# Fitting a minibinder to a DUF3558 protein

How does a small helical protein grip a surface where acidic, basic and oily side chains sit close together? This site on a DUF3558 domain-containing protein from Mycobacteriaceae has strands rich in charged and hydroxyl groups, bordered by loops bearing proline and tryptophan. A binder must cover the nonpolar patches without leaving buried polar groups unpartnered.

All structures here are computed rather than measured, so every effect on binding is a prediction.

Target sequence: MRRFASALVAVAAAATLSPAAHADDQLTTEACGWVHPDEAAVFLDGPATAEPIRTQLPELSCAYRAFDEPLGRRSLESDVRFADAFPWDAATTFRQVAEWPRATAVDGVGLEAVCTYEPNVTPPSTTLTVLLTGERIYRVTGSYVWRCETLKTFAELAIARIGR

Starting binder, 72 residues: SRFRRFVRRLAEEYGLDIEELAAVDTPEDKRAVIARARGSGDLLRPRLYRDILNLQSPDNKRELRRLAREAR

Here is the predicted structure of the unmutated complex.
């Protein structure tokens, strides 16, 4: 009981709040629960809306937009791709991303992670791509330039709730 | 095949076809395909761009071209 309560207070609270039944229905909006809008607001320097974009397997995603961002268009998208989202498998997809000319390795999150900046798309974007266990890739993409360490902090919040 | 399902899902979501995706080669081709894509909002264009860039990996490009020939 006490080891159960001590070790499992955070995990047991999550388990009691999210029973394993009806996983498919819970997954349809789950992406916006991995990072709460109030938490995303800190990264966006202002109030943020959260909108589920991809709501069906094999990809779930949430878009966060600054409600009154003075620069406009500042946004983050948080997503998880599962096995059937990849042309071959998650590890192959991750390796292909890691080989992009501007990919920079990021330590201490997931199994491996790389940060990329793509200036040749409108808007330009910065993406942290994180390989997880179980044939999953987590991504967080920020519109325009973002520091890779800032995206790592965002990813850590999400991954703590997605599960490693 | 999983690759075929991936390409079909991508093409359907953005209103593209497999031949259009298989024909992408230059940076100009990438921009043109993204400009034609359905639902090209500020978050969708970076995501689509990255998916297209991933399809340019040699193994993916070979398989994509094979699927485009089969689709004729």
């Amino acid at each position: 009981m006490r080891r159960f309560a001590s070790a499992l207070v955070a995990v047991a609270a999550a388990a009691t709040l999210s029973p394993a039944a009806h996983a498919d229905d819970q997954l349809t909006t789950e992406a916006c629960g991995w990072v709460h809008p109030d938490e995303a607001a800190v990264f966006l320097d202002g109030p943020a809306t959260a909108e589920p974009i991809r709501t069906q397997l094999p990809e779930l995603s949430c878009a966060y937009r600054a409600f009154d961002e003075p620069l406009g268009r500042r946004s983050l998208e948080s997503d998880v791709r599962f096995a059937d989202a990849f042309p071959w498998d998650a590890a192959t997809t991750f390796r292909q991303v890691a080989e992009w000319p501007r990919a920079t390795a990021v330590d201490g999150v997931g199994l491996e992670a790389v940060c990329t900046y793509e200036p040749n798309v409108t808007p330009p974007s910065t993406t942290l791509t994180v390989l997880l266990t179980g044939e999953r890739i987590y991504r967080v993409t920020g519109s325009y330039v973002w520091r890779c360490e800032t995206l790592k902090t965002f990813a850590e919040l999400a991954i703590a709730r997605i599960g490693r | 095949s999983r690759f075929r399902r991936f390409v079909r899902r991508l093409a359907e979501e953005y209103g593209l076809d497999i031949e259009e995706l298989a024909a992408v080669d230059t940076p100009e081709d990438k921009r043109a395909v993204i400009a034609r894509a359905r639902g090209s909002g500020d978050l969708l264009r970076p995501r689509l761009y990255r998916d297209i860039l991933n399809l340019q990996s040699p193994d993916n490009k070979r398989e994509l071209r094979r699927l485009a020939r089969e689709a004729r």

Each trial modifies the running best and is compared with it. Residues belong to the binder unless identified as the target's.

## Helix 1 and neighboring contacts

Which way does R9P shift affinity for the target?

Prediction: Downward; affinity likely drops. R9, in helix 1, hydrogen-bonds to the backbone of target D84, whereas proline finds no lasting partner. R2, F3 and R5 also lose contacts, suggesting that proline, which lacks a backbone NH, disturbs the helix.

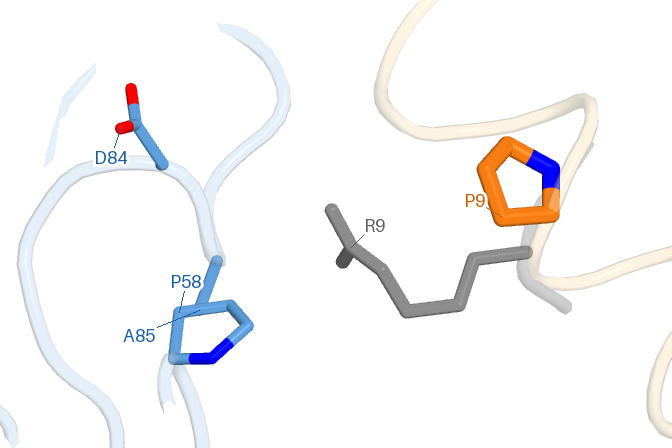
R9P near target P58, D84 and A85, with the old side chain gray, the new one orange and target residues blue. Each close-up shows one of several predicted models, with close polar atoms joined by dashes; the text goes by what most predictions agree on, which may be fewer bonds.

Does R2V give a stronger binder, a weaker binder or no change?

Prediction: A much weaker binder. R2 lies against target F86, P87 and W88 and hydrogen-bonds to that tryptophan's backbone. The variant cannot be placed reliably on the target, perhaps because valine has neither arginine's reach nor its hydrogen-bond donors.

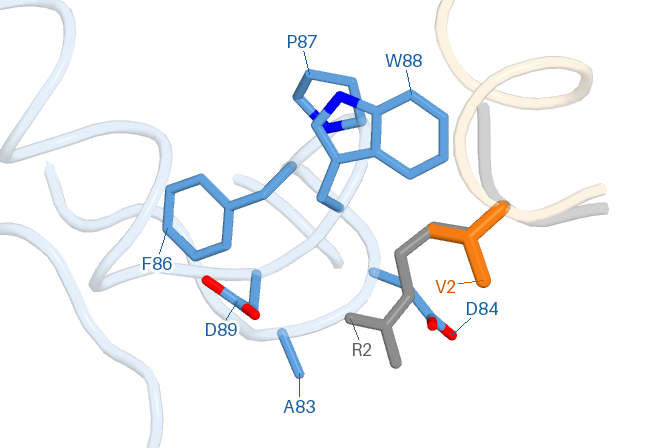
R2V overlaid on the earlier pose, near target F86, P87 and W88.

Can I order E13I without worrying about losing binding?

Prediction: Yes, binding should hold steady. E13, in helix 1, forms a salt bridge with target R54, and isoleucine rests against that arginine instead. Nonpolar contact may offset the lost charge pair. The starting design remains the running best.

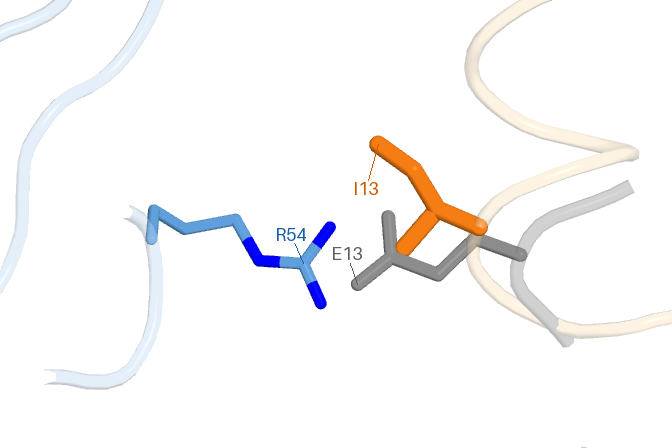
E13I beside target R54.

## Helix 4, the target's strands and the flanking loops

In which direction do F3I and P46L together move affinity?

Prediction: Sharply downward. F3 touches target P87 and W88, while P46, in helix 4, sits against target V121 and S125. No dependable bound arrangement emerges for the variant. Losing the aromatic ring or crowding the proline's space could each be responsible.

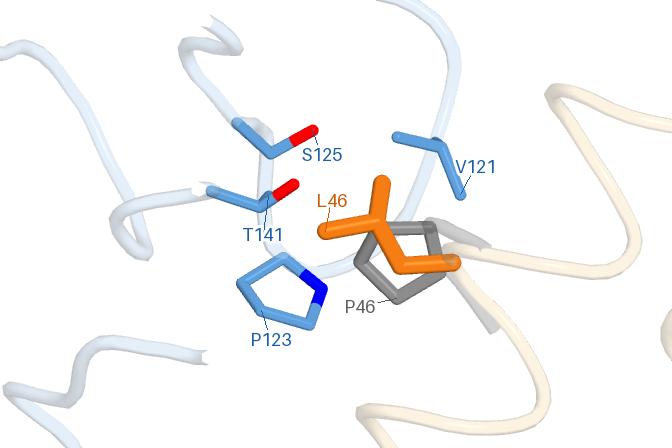
P46L overlaid on the earlier pose, near target V121, P123 and S125.

Where does R31Q with L43F belong: stronger, weaker or unchanged?

Prediction: Stronger. R31, in helix 3, has no stable partner, but glutamine hydrogen-bonds to the backbone of target N120. In helix 4, L43 touches target A63 and R65, whereas phenylalanine lies across target S75 to E77 and T141 to S143. Either replacement could explain the gain, and both enter the running best.

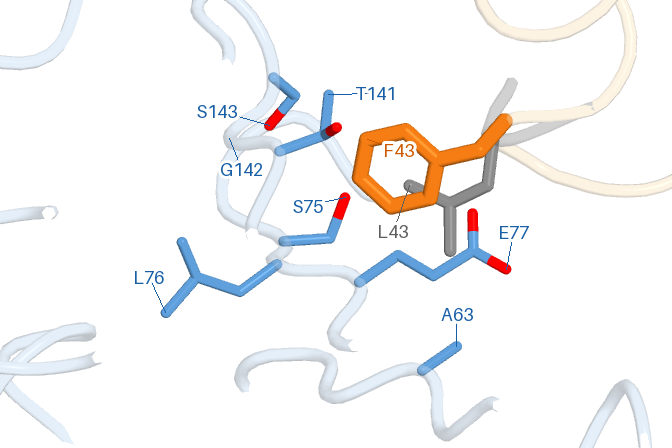
L43F among target A63, S75, E77, T141 and S143.

Is R50Q safe to order without losing binding?

Prediction: Yes, binding should stay level. Like R50 in helix 4, glutamine contacts target W100 and hydrogen-bonds to target T127. It trades a bond to target S125 for one to target R139, apparently an even exchange, and is not kept.

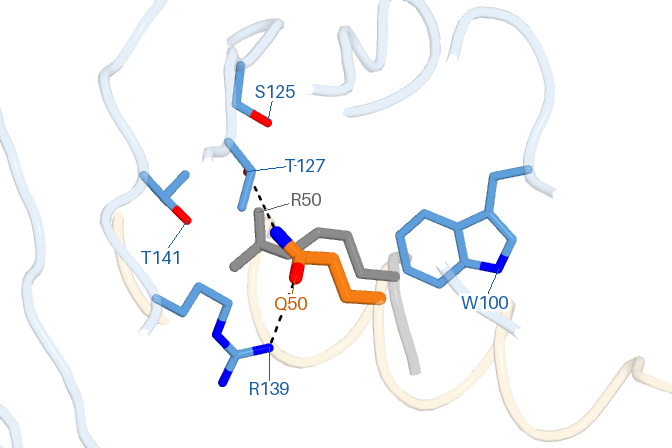
R50Q near target W100, S125, T127 and R139.

Which way does D51E shift affinity?

Prediction: Upward; affinity likely rises. D51, in helix 4, makes no persistent target contact, but glutamate forms a salt bridge with target R81. One extra methylene probably brings the same negative charge within reach. D51E joins the running best.

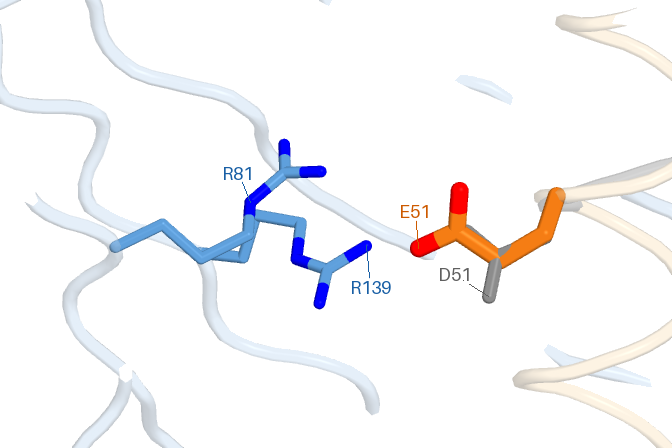
D51E beside target R81 and R139.

Do F43L and P46R together strengthen binding, weaken it or leave it alone?

Prediction: They weaken it greatly. F43 covers the target's strands and P46 nestles against target V121 and P123, but the variant has no trustworthy placement. A long, charged arginine may fit poorly where compact proline sits, though this trial cannot separate the replacements.

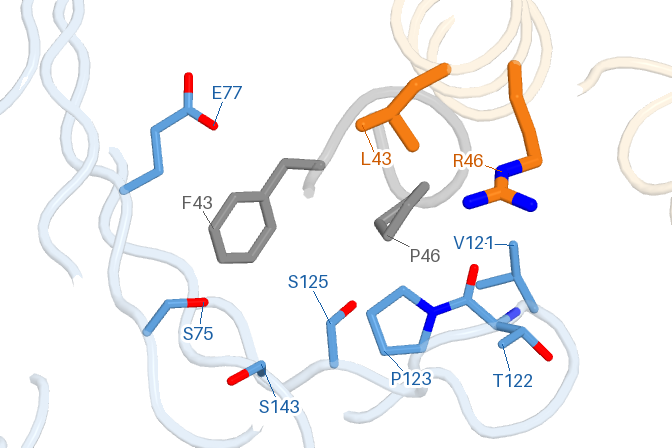
F43L and P46R overlaid on the earlier pose, near target S75, E77, V121 and P123.

Can I order R50Q with S57A and expect to keep binding?

Prediction: Yes, binding should hold steady. Glutamine again bonds to target T127 and R139. In the loop after helix 4, alanine gives up serine's hydrogen bond to target Q96 but still touches it, so that bond seems dispensable. Neither replacement is retained.

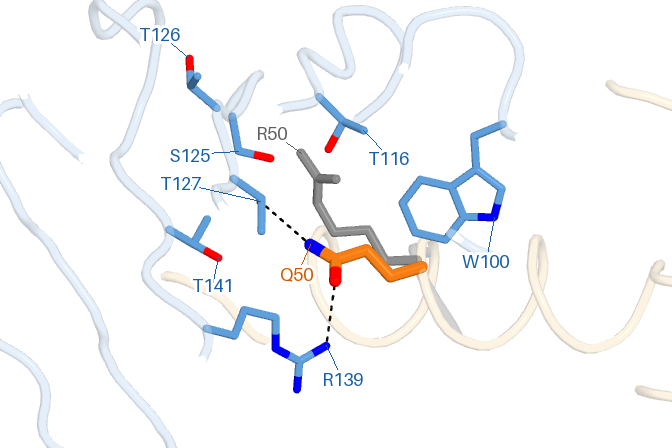
R50Q among target W100, T116, T127 and R139.

In which direction do E13Q and Y49I move affinity?

Prediction: Downward; affinity likely drops steeply. E13 pairs with target R54, and Y49, in helix 4, lies against target E118 and V121. The variant's position on the target is uncertain. Since position 13 tolerates isoleucine earlier, suspicion falls on Y49I, which is not tested alone.

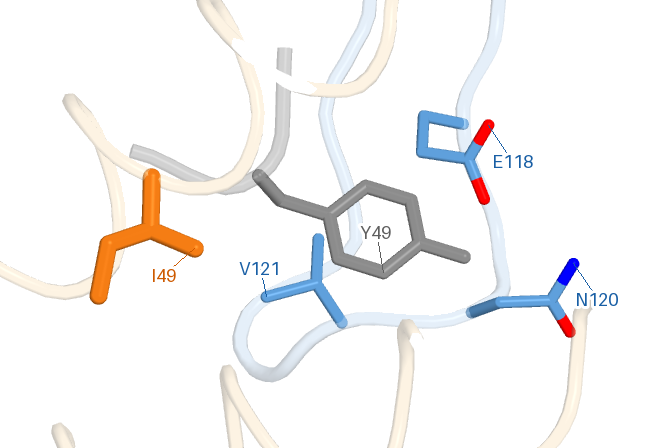
Y49I overlaid on the earlier pose, near target E118, N120 and V121.

Is Y49R a stronger binder, a weaker binder or no different?

Prediction: A much weaker binder. Arginine keeps tyrosine's contact with target V121 and forms a salt bridge with target E118. However, neighboring R50 loses its hydrogen bonds to target S125 and sits near the like charge of target R139. The flat ring may seat this helix in a way a charge pair cannot.

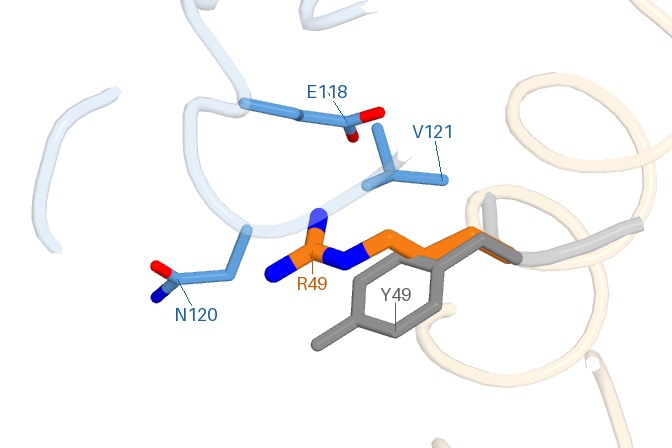
Y49R beside target E118, N120 and V121.

## The patch around the target's helix

Can I order N54L without worrying about losing binding?

Prediction: Yes, binding should improve. N54, in helix 4, only grazes the target, whereas leucine settles against target P87, T93 and Q96. A nonpolar side chain plausibly suits the carbon-rich parts of these residues better than an amide does. N54L enters the running best.

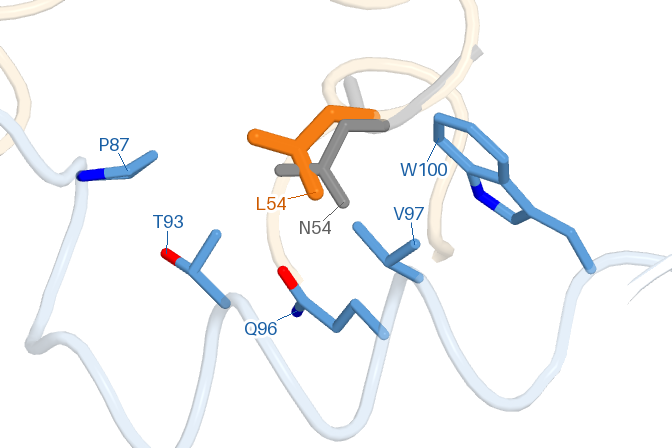
N54L among target P87, T93, Q96 and W100.

Which way do R5Q and L54A shift affinity?

Prediction: Far downward. Glutamine loses R5's salt bridge with target D84, and R2's salt bridges also vanish. Alanine gives up leucine's packing and merely brushes target Q96 and W100. Lost charge pairing and an underfilled patch may both contribute.

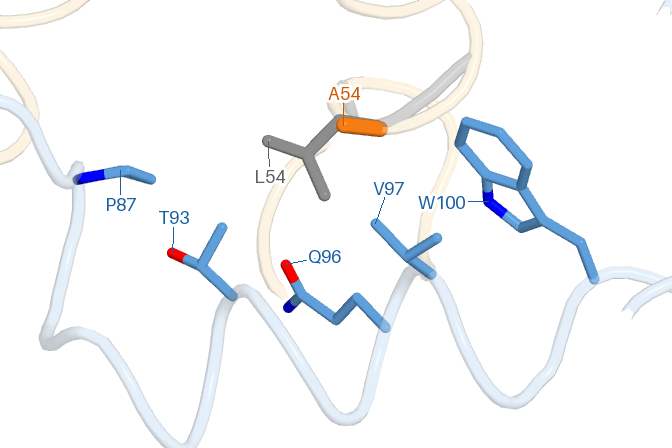
L54A among target P87, T93, Q96 and W100.

## The face of the target's strands

Does F43L alone count as stronger, weaker or unchanged?

Prediction: Unchanged. Leucine covers target S75, L76 and E77 as phenylalanine does, and also reaches target T141 and S143. F43 stays, but its ring appears optional. This hints that R31Q drives the earlier paired gain and P46R the paired loss, although the surrounding sequences differ.

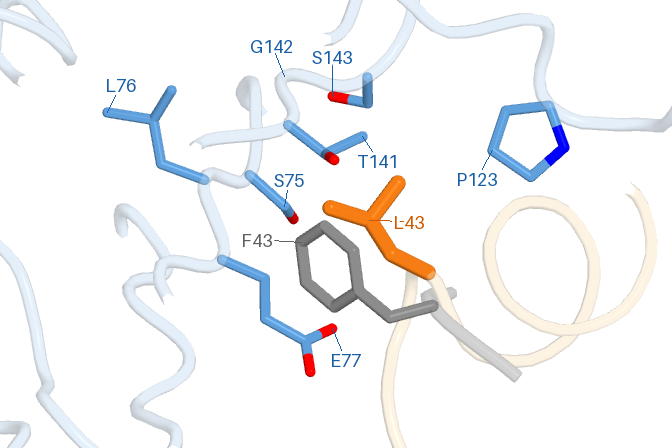
F43L near target S75, L76, E77, T141 and S143.

Is R50F with S57A safe to order?

Prediction: Yes, binding should stay about the same. Phenylalanine loses arginine's hydrogen bonds to target T116, S125 and T127 but lies against target V97, W100 and R139, which may compensate. Alanine again touches target Q96. Neither replacement is carried forward.

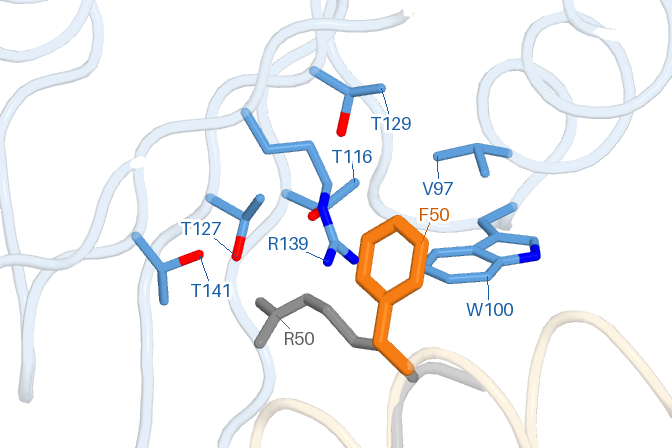
R50F among target V97, W100, T127 and R139.

In which direction does R50Y move affinity?

Prediction: Neither direction; affinity is likely unchanged. Tyrosine keeps contact with target W100 and T127, adds target V97 and R139, and exchanges arginine's hydrogen bonds for one to target T129. Every residue tried here touches target W100, which may explain the tolerance. R50 stays.

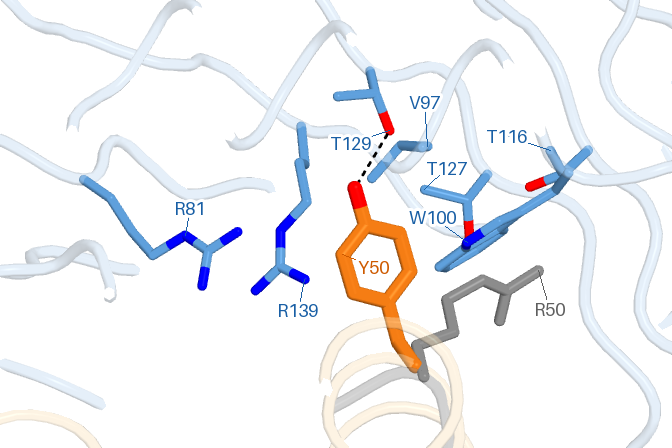
R50Y among target V97, W100, T129 and R139.

## The whole interface

The overall best carries R31Q, L43F, D51E and N54L, and is predicted to bind far better than the starting design.

Its sequence: SRFRRFVRRLAEEYGLDIEELAAVDTPEDKQAVIARARGSGDFLRPRLYREILLLQSPDNKRELRRLAREAR

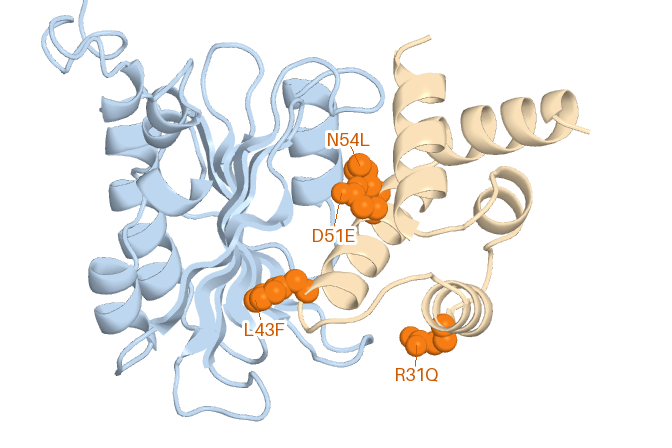
The final complex, with the target pale blue, the binder pale orange and side chains that differ from the start as orange spheres.

What does this target want from a binder?

The predictions favor two main contact regions. On helix 1, R2, F3 and F6 cover the target loop around P87, while R2, R5 and R9 engage target D84. Long, basic R2 has the clearest individual support.

On helix 4, they favor compact proline at 46, tyrosine at 49, an acid at 51 long enough to reach target R81, and leucine's nonpolar bulk at 54. Glutamine at 31 may add a useful hydrogen bond from helix 3.

There is predicted freedom elsewhere: glutamate or isoleucine at 13, leucine or phenylalanine at 43, arginine, glutamine or an aromatic ring at 50, and serine or alanine at 57.

The predictions argue against proline at 9, valine at 2 and arginine at 49, despite the salt bridge that last one gains. With less certainty, because the evidence comes from paired replacements, they also discourage enlarging 46, shrinking 54, placing isoleucine at 3 or 49, and removing the charge at 5.